# Shaping a minibinder against a RepB-like primase domain protein

The starting binder covers a stretch of helix and loop on a RepB-like DNA primase domain-containing protein, where leucine, alanine and proline side chains offer a nonpolar surface. A phenylalanine and a glutamate lie at one end. The binder lays two helices across this site. Nothing here has been assayed: the structures and all effects on binding are a model's predictions.

Target sequence: MNEIAHDFLARCFAPGSTIALLLRTEAPPKTQQRVVTLEQALAPRYLGWLTHENHNGANVYVAANPLRHGSRKRTKDNVASVSHLYLDIDEDGDARLATLRASEYVPIPTAILSTSSGKYQVLWRVEGFDFDTQEITLKQLTIAFGGDPACTDCNRVLRIPGFLNRKYSPAHCVTVEYPSDAIRYPSDFRLPEEGPLPTLPIRGNARRSTPHKDSHSEQDWAWACHELAQGKDAAKLTHELALRRADKPNPVYYAQRTVDIASARQWFLEGAPIGDVITMLSERRRFELPSALCSTRAREIAATAQRMVARRKLA

Starting binder: MSREEREREKRKKEMEEKLAVLEELLAILLKKKAEEGPTKTTSNAIINTRMYIALAKREIRRLSQ

This is the structural model for those sequences.
């Protein structure tokens, strides 16, 4: 049984929901649509059928929002309610995802899917959105984070994790992370009415910055760099930092990122090529994260550390 | 015991140690929530920590097969 797909569907939709599943092949081009209840889709025999079709070349999708009871087709008129916001990130995916995860303008996502190398679908489970508010917010998300502008209506389909993305050879297993299970409301999205989000100051060396906020992060960084230079075990440092920073909304991620960037910086200073750094970071997280997310995070962290080292050489 | 079995047991032990740290973190967060009431930050930290616990338990089960 495809437990990843089962868990995803069960997390995304309320019991009794009417949902639309789609199966698409590319050669020959064909679309099958099935409107079912959540309970029907979760049945082992039904998930087995989806898995069989996926292994035979079909891409498997679900409509992001539930349909009205009794609906027979996925159409905009048949969408019952807005239950999700979504964002497809197709370009600069690792960097854009990192920006989104760090942003104060959006809540932590409900789910982040890796749909292929460097490409993501980001989901928030929501209540209190009408269709106009959803459309506006989806457009603002696309502008703010560089997402796919085609993902701005209520009739969008999403990939289901646990199935293969059949657009690639070799096929990519769609994976998922669940950073939050909170339900979000319109007031949780503090996006500007127009234009991109304000950029944070990137330069920290030659410019004066206002003293503010997170001197603990600067202390944590200095501590991690020092302890790693002393040969201390990175896993132990990560554990200590996570316990010390329970004030963070994601203490584990914060600790992992801090120690991993510090490690990568040290390896670059020792002359390691970026490919080796990515491999070492991926291996460090291989048993802690789904494999596609290990790769994604490793690439983002390596790029960040490489830029830090390059800036010091220019100074 | 073969080299591969020793490697598997070492990885399992490492993951069990990580799980223990994650459960300690969860206990800290739950106590903070009980004493100070829920906040957005504490609620997110609890959810995220439970996700890492679930991943660690899944990996321990895989390594135990």

Positions up to 65 refer to the binder, and all higher numbers to the target. Each mutant is compared with the parent sequence, the best design so far, and its replacements carry forward only if the modelled interface improves.

## The surface from L243 to P251

What follows from E to D at position 24 and L to R at position 25, where both original residues touch target L243 and the leucine also meets A246 and P251?

The modelled interface deteriorates sharply, and the binder cannot be placed reliably. A charge on this nonpolar patch is a likely cause, though the shorter side chain at 24 may contribute.

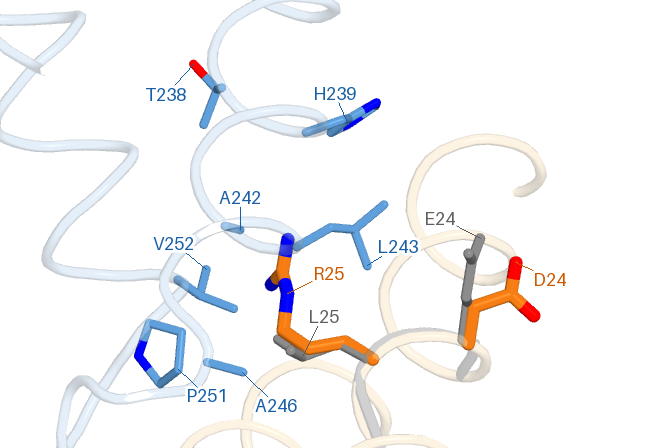
Replacements at 24 and 25 overlaid near L243, A246 and P251, with old side chains gray, new ones orange and target residues blue. These views use one predicted model apiece and draw its polar contacts as dashes; the discussion ignores those that don't recur across predictions.

What about E to R at position 24, beside L243, with N to D at position 44, beside P249?

The modelled interface improves, and this mutant becomes the parent sequence. R24 and D44 keep the same partners, so the contacts do not explain the gain.

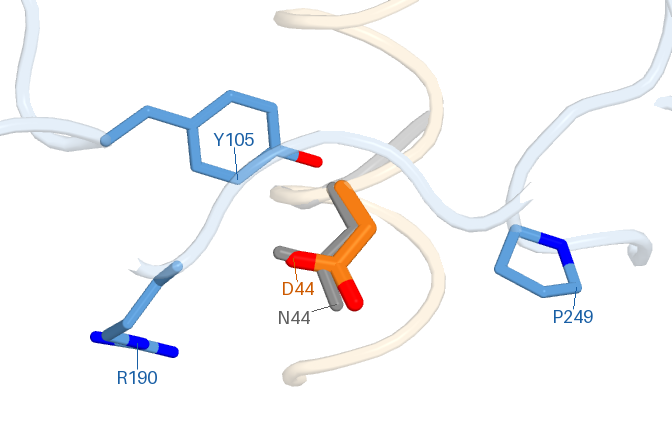
N to D at position 44, with target Y105, R190 and P249.

A45 sits against P249 and P251, with a backbone hydrogen bond to P249, while L55 touches I143. How do A to G at position 45 and L to R at position 55 fare?

The modelled interface deteriorates badly, leaving no dependable binding arrangement. Glycine may loosen the second helix, and arginine may suit I143 poorly.

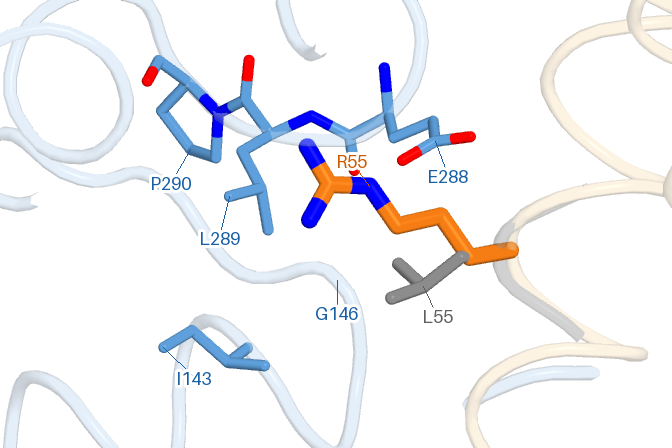
L to R at position 55, overlaid near target I143 and L289.

At those same contacts, what do A to I at position 45 and L to I at position 55 do?

Again the modelled interface deteriorates severely, and the binder's placement is uncertain. Backbones close enough to hydrogen-bond probably leave little room for isoleucine at 45, but neither replacement is tested alone.

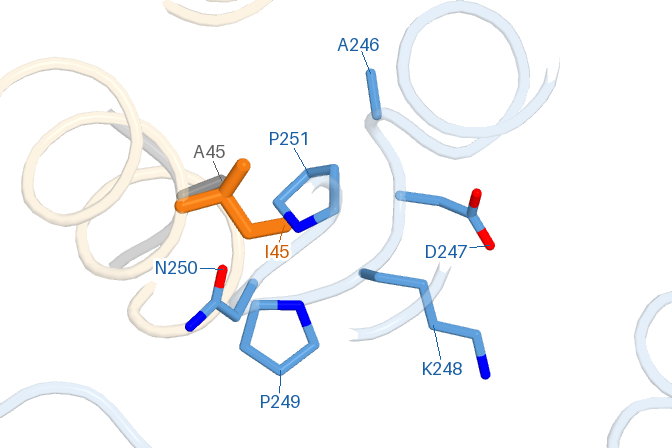
A to I at position 45, overlaid near target P249 and P251.

## The end near F287

D44 rests on P249 and E59 on F287. What comes of D to P at position 44 with E to R at position 59?

The modelled interface deteriorates. Both contacts persist and R59 hydrogen-bonds to the F287 backbone, but the binder shifts and K18 no longer lies against E288. Proline may distort the helix, or the charge reversal may be unfavorable.

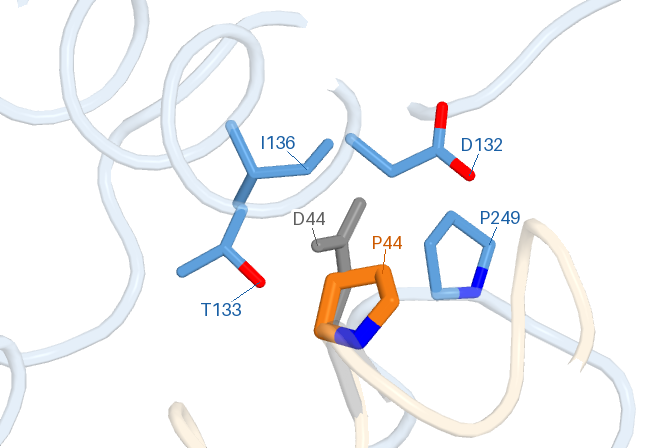
D to P at position 44, with target I136 and P249.

R11 touches F287 near the like-charged R286, and R61 forms a salt bridge with D92. Do R to W at position 11 and R to Q at position 61 matter?

The modelled interface is essentially unchanged. W11 still meets F287, while Q61 has no lasting partner. Relief of repulsion might offset the lost salt bridge.

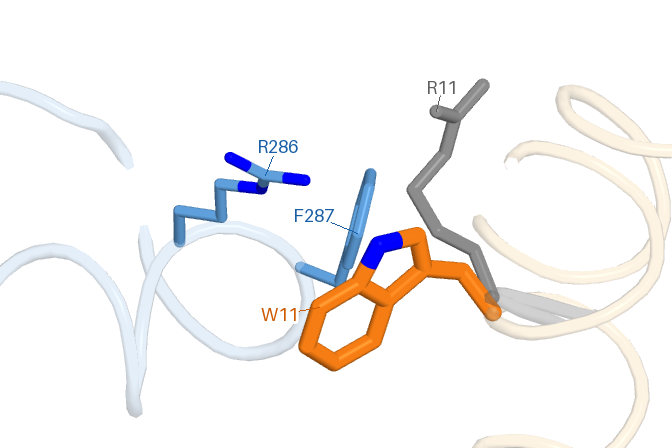
R to W at position 11, with target R286 and F287.

## Along the two helices

V21 touches H239 and L243, and R24 also touches L243. What happens with V to T at position 21 and R to W at position 24?

Here the modelled interface deteriorates. W24 keeps L243 but T21 retains only H239, and the binder moves so that L25 trades A246 for A242. Threonine's hydroxyl may suit L243 less well than valine's methyl.

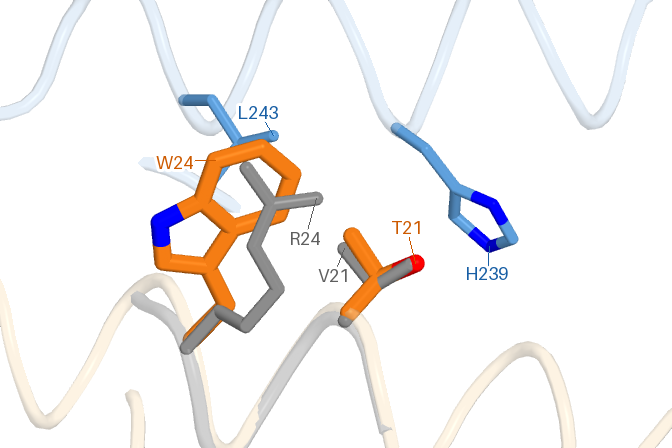
Replacements at 21 and 24, with target H239 and L243.

How about L to Y at position 29, which contacts A246, plus M to S at position 51, which contacts A144 and P192?

The modelled interface deteriorates greatly, with no trustworthy fit remaining. Tyrosine could crowd A246, while serine gives up most of methionine's nonpolar surface.

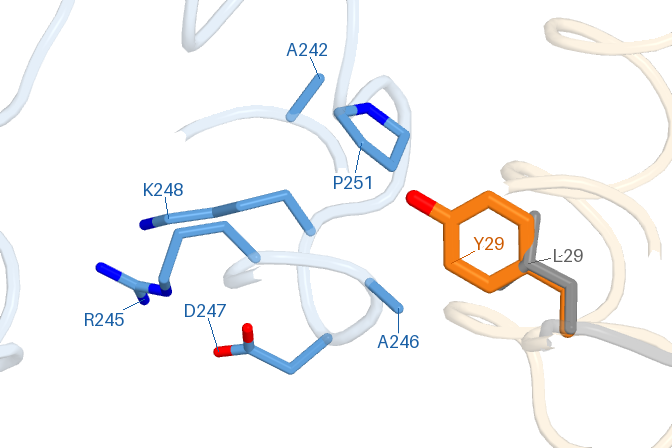
L to Y at position 29, overlaid near target A242 and A246.

E14 has no regular target partner, and D44 touches P249. What results from E to A at position 14 and D to N at position 44?

The modelled interface holds about level. N44 keeps P249 and adds a hydrogen bond to E193. Since this restores the starting asparagine, it hints that R24 supplies the earlier gain, although A14 clouds the comparison.

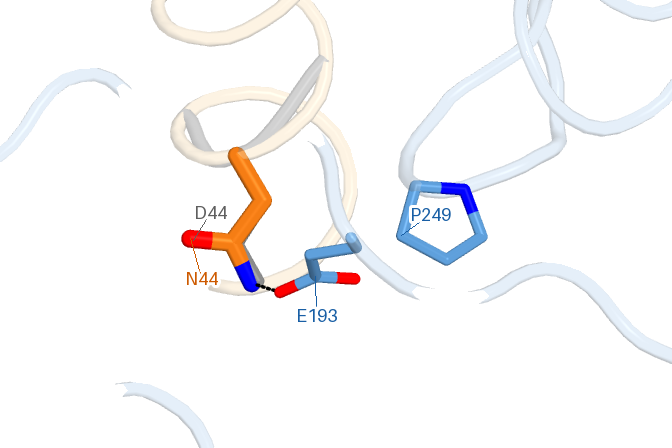
D to N at position 44, with target E193 and P249.

With V21 against H239 and L243, and I47 against Y105, what do V to Q at position 21 and I to Q at position 47 bring?

They make the modelled interface deteriorate. Q21 touches only H239, and Q47 finds no stable contact. As the binder shifts, R24 leaves L243, and L25 exchanges A246 and P251 for A242. Both polar replacements at 21 lose L243, suggesting that this spot prefers hydrocarbon.

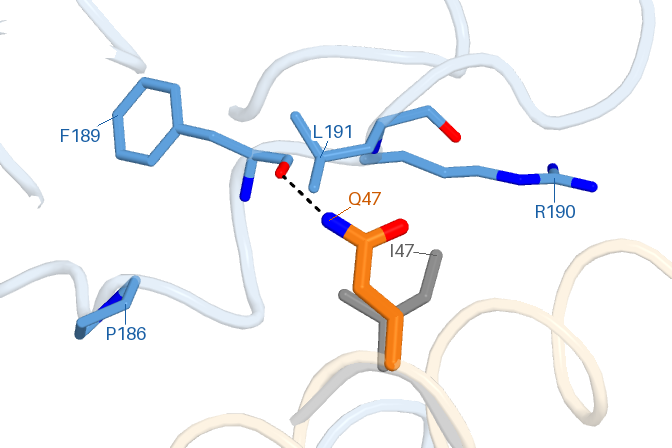
I to Q at position 47, with target F189, R190 and L191.

Neither E17 nor R62 consistently reaches the target. What is the effect of E to L at position 17 and R to L at position 62?

There is no appreciable change in the modelled interface. A shift brings K18 against H239, but neither leucine engages the target, which probably explains the indifference.

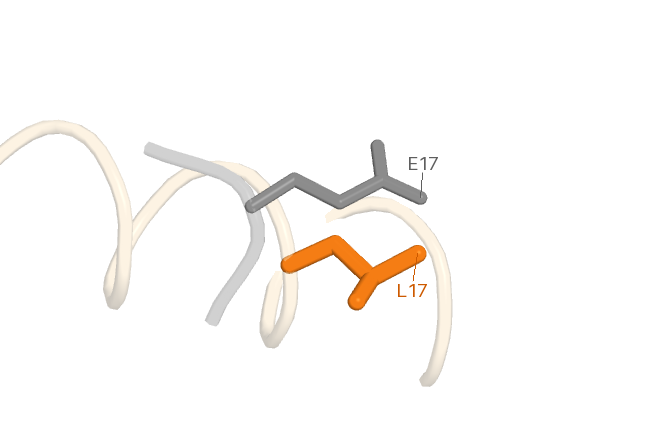
E to L at position 17, with no target residue near enough to draw.

L25 contacts L243, A246 and P251, while K32 only grazes A246 and D247. Where do L to Y at position 25 and K to F at position 32 lead?

The modelled interface deteriorates steeply, and no convincing orientation emerges. Together with the arginine mutant, this suggests that position 25 has little tolerance for larger, more polar side chains, though F32 may share the blame.

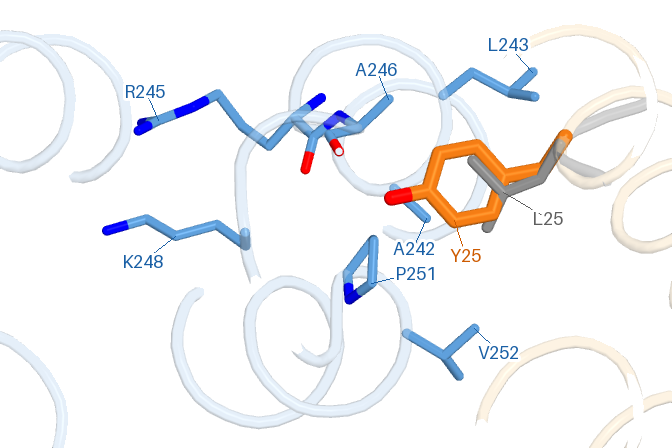
L to Y at position 25, overlaid near target L243, A246 and P251.

What if L to Y at position 29, next to A246, accompanies D to A at position 44, next to P249?

Once more the modelled interface deteriorates heavily, leaving the binder's location unresolved. Both Y29 mutants behave alike despite different second replacements, which points toward the bulky ring without proving it responsible.

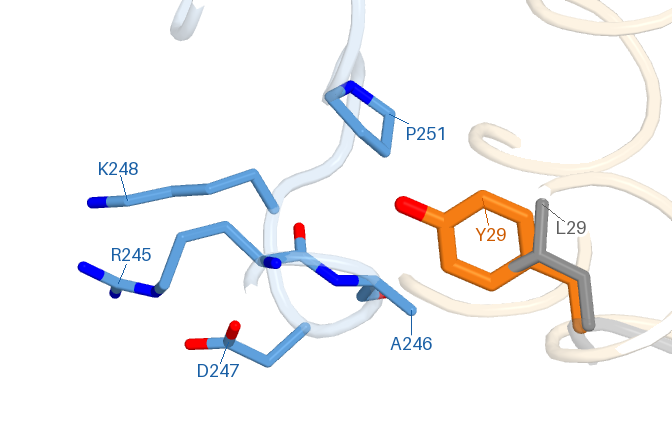
L to Y at position 29, overlaid near target A246 and K248.

## The second helix and its neighbors

Y52 lies on V252 and E59 on F287. How does a mutant with Y to T at position 52 and E to K at position 59 compare?

Its modelled interface deteriorates drastically, and new contacts cannot be assigned reliably. Threonine may be too short to cover V252, and reversing the charge at 59 could add to the cost.

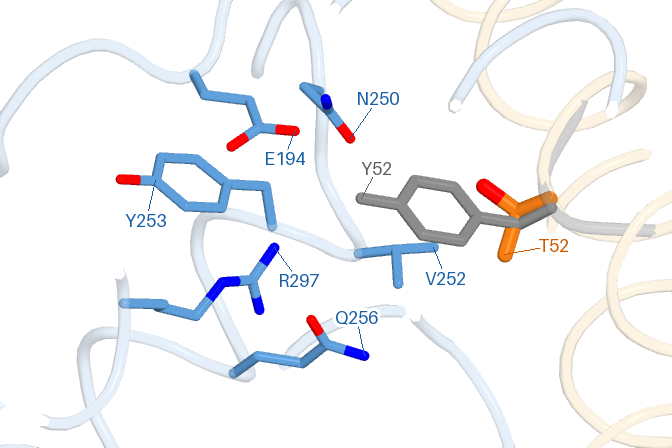
Y to T at position 52, overlaid near target V252 and Y253.

K33 lacks a steady partner, and M51 touches A144 and P192. What follows K to L at position 33 with M to I at position 51?

The modelled interface improves, making this the new parent sequence. L33 meets A95, and I51 nestles against G195, P196 and L197. The binder repositions, bringing P38 to A98, K40 to E104 and S43 to T99. The broader footprint plausibly explains the gain, with the credit belonging to the pair.

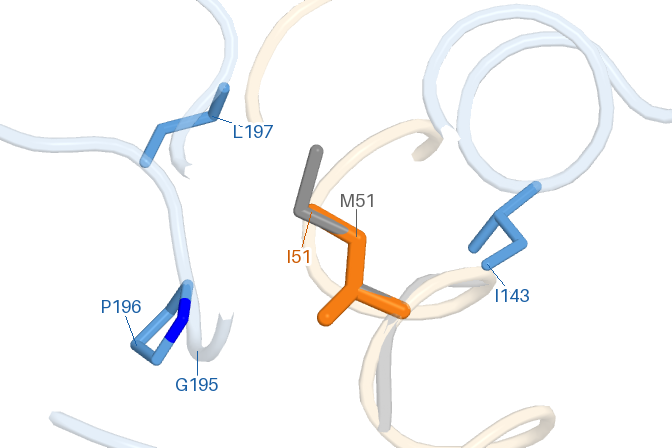
M to I at position 51, with target G195, P196 and L197.

With I51 on G195, P196 and L197, and E59 on F287, what do I to A at position 51 and E to H at position 59 change?

The modelled interface deteriorates. A51 merely brushes I143 and G195, and R50 loses F145. H59 hydrogen-bonds to the F287 backbone and R58 forms a salt bridge with E194, but R11 approaches the positive R286. Lost nonpolar bulk at 51 is a plausible cause, consistent with the serine mutant.

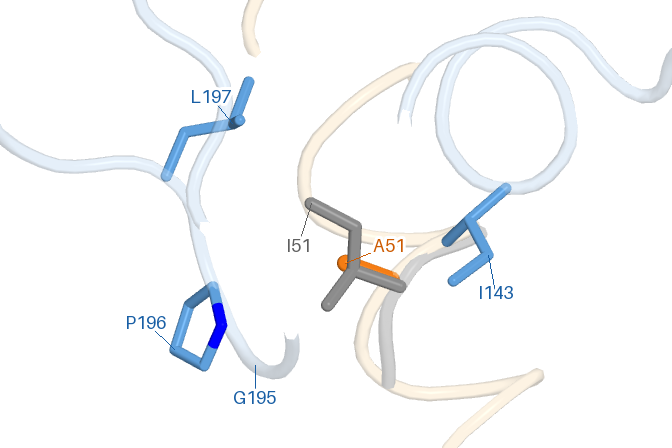
I to A at position 51, with target I143, G195, P196 and L197.

And D to E at position 44, on P249, with E to Y at position 59, on F287?

With this pair, the modelled interface deteriorates. Both contacts survive, but E44 sits near the negative E104. I47 and N48 gain Y105, while N48 loses L197 and R50 loses F145. Repulsion from the longer acid may matter, as may the loss of E59.

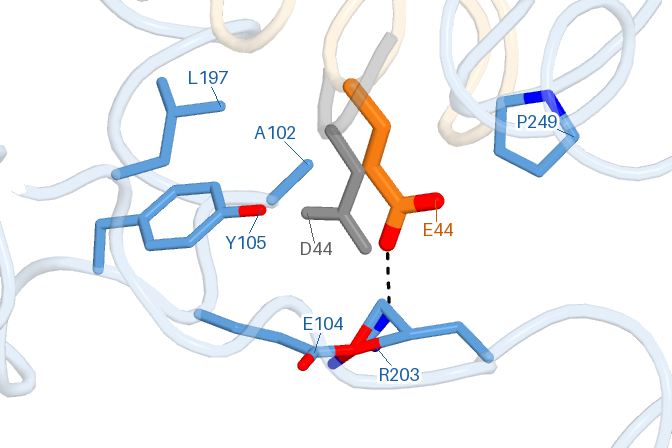
D to E at position 44, with target E104, Y105 and P249.

## The whole interface

The best design carries E to R at position 24, K to L at position 33, N to D at position 44 and M to I at position 51. Its modelled interface improves greatly on the starting one and is predicted with confidence.

Final binder: MSREEREREKRKKEMEEKLAVLERLLAILLKKLAEEGPTKTTSDAIINTRIYIALAKREIRRLSQ

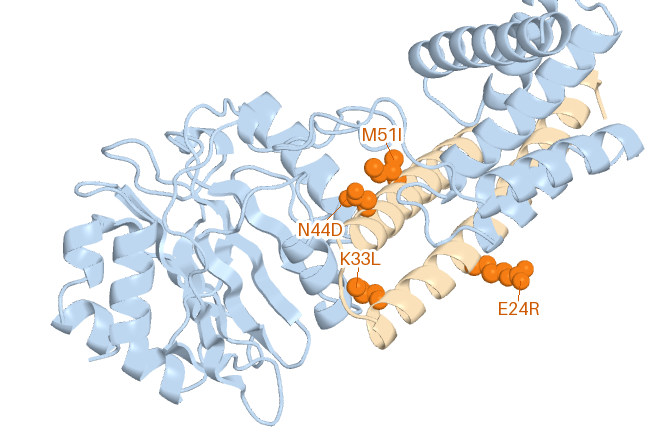
The final complex, with the target pale blue, the binder pale orange and replaced side chains as orange spheres.

On the first helix, the predictions favor aliphatic V21, L25 and L29 over the target's L243, A246 and P251, with R24 alongside and L33 reaching A95. On the second, they favor a small A45 against P249, aspartate or asparagine at 44, nonpolar I47 and I51 near L197, and aromatic Y52 on V252. L55 and E59 are worth keeping, although their replacements only ever come in pairs. Positions 11, 14, 17, 61 and 62 appear more permissive.

The predictions argue against polar side chains at 21, charge at 25, large rings at 25 or 29, glycine or branching at 45, and small residues at 51.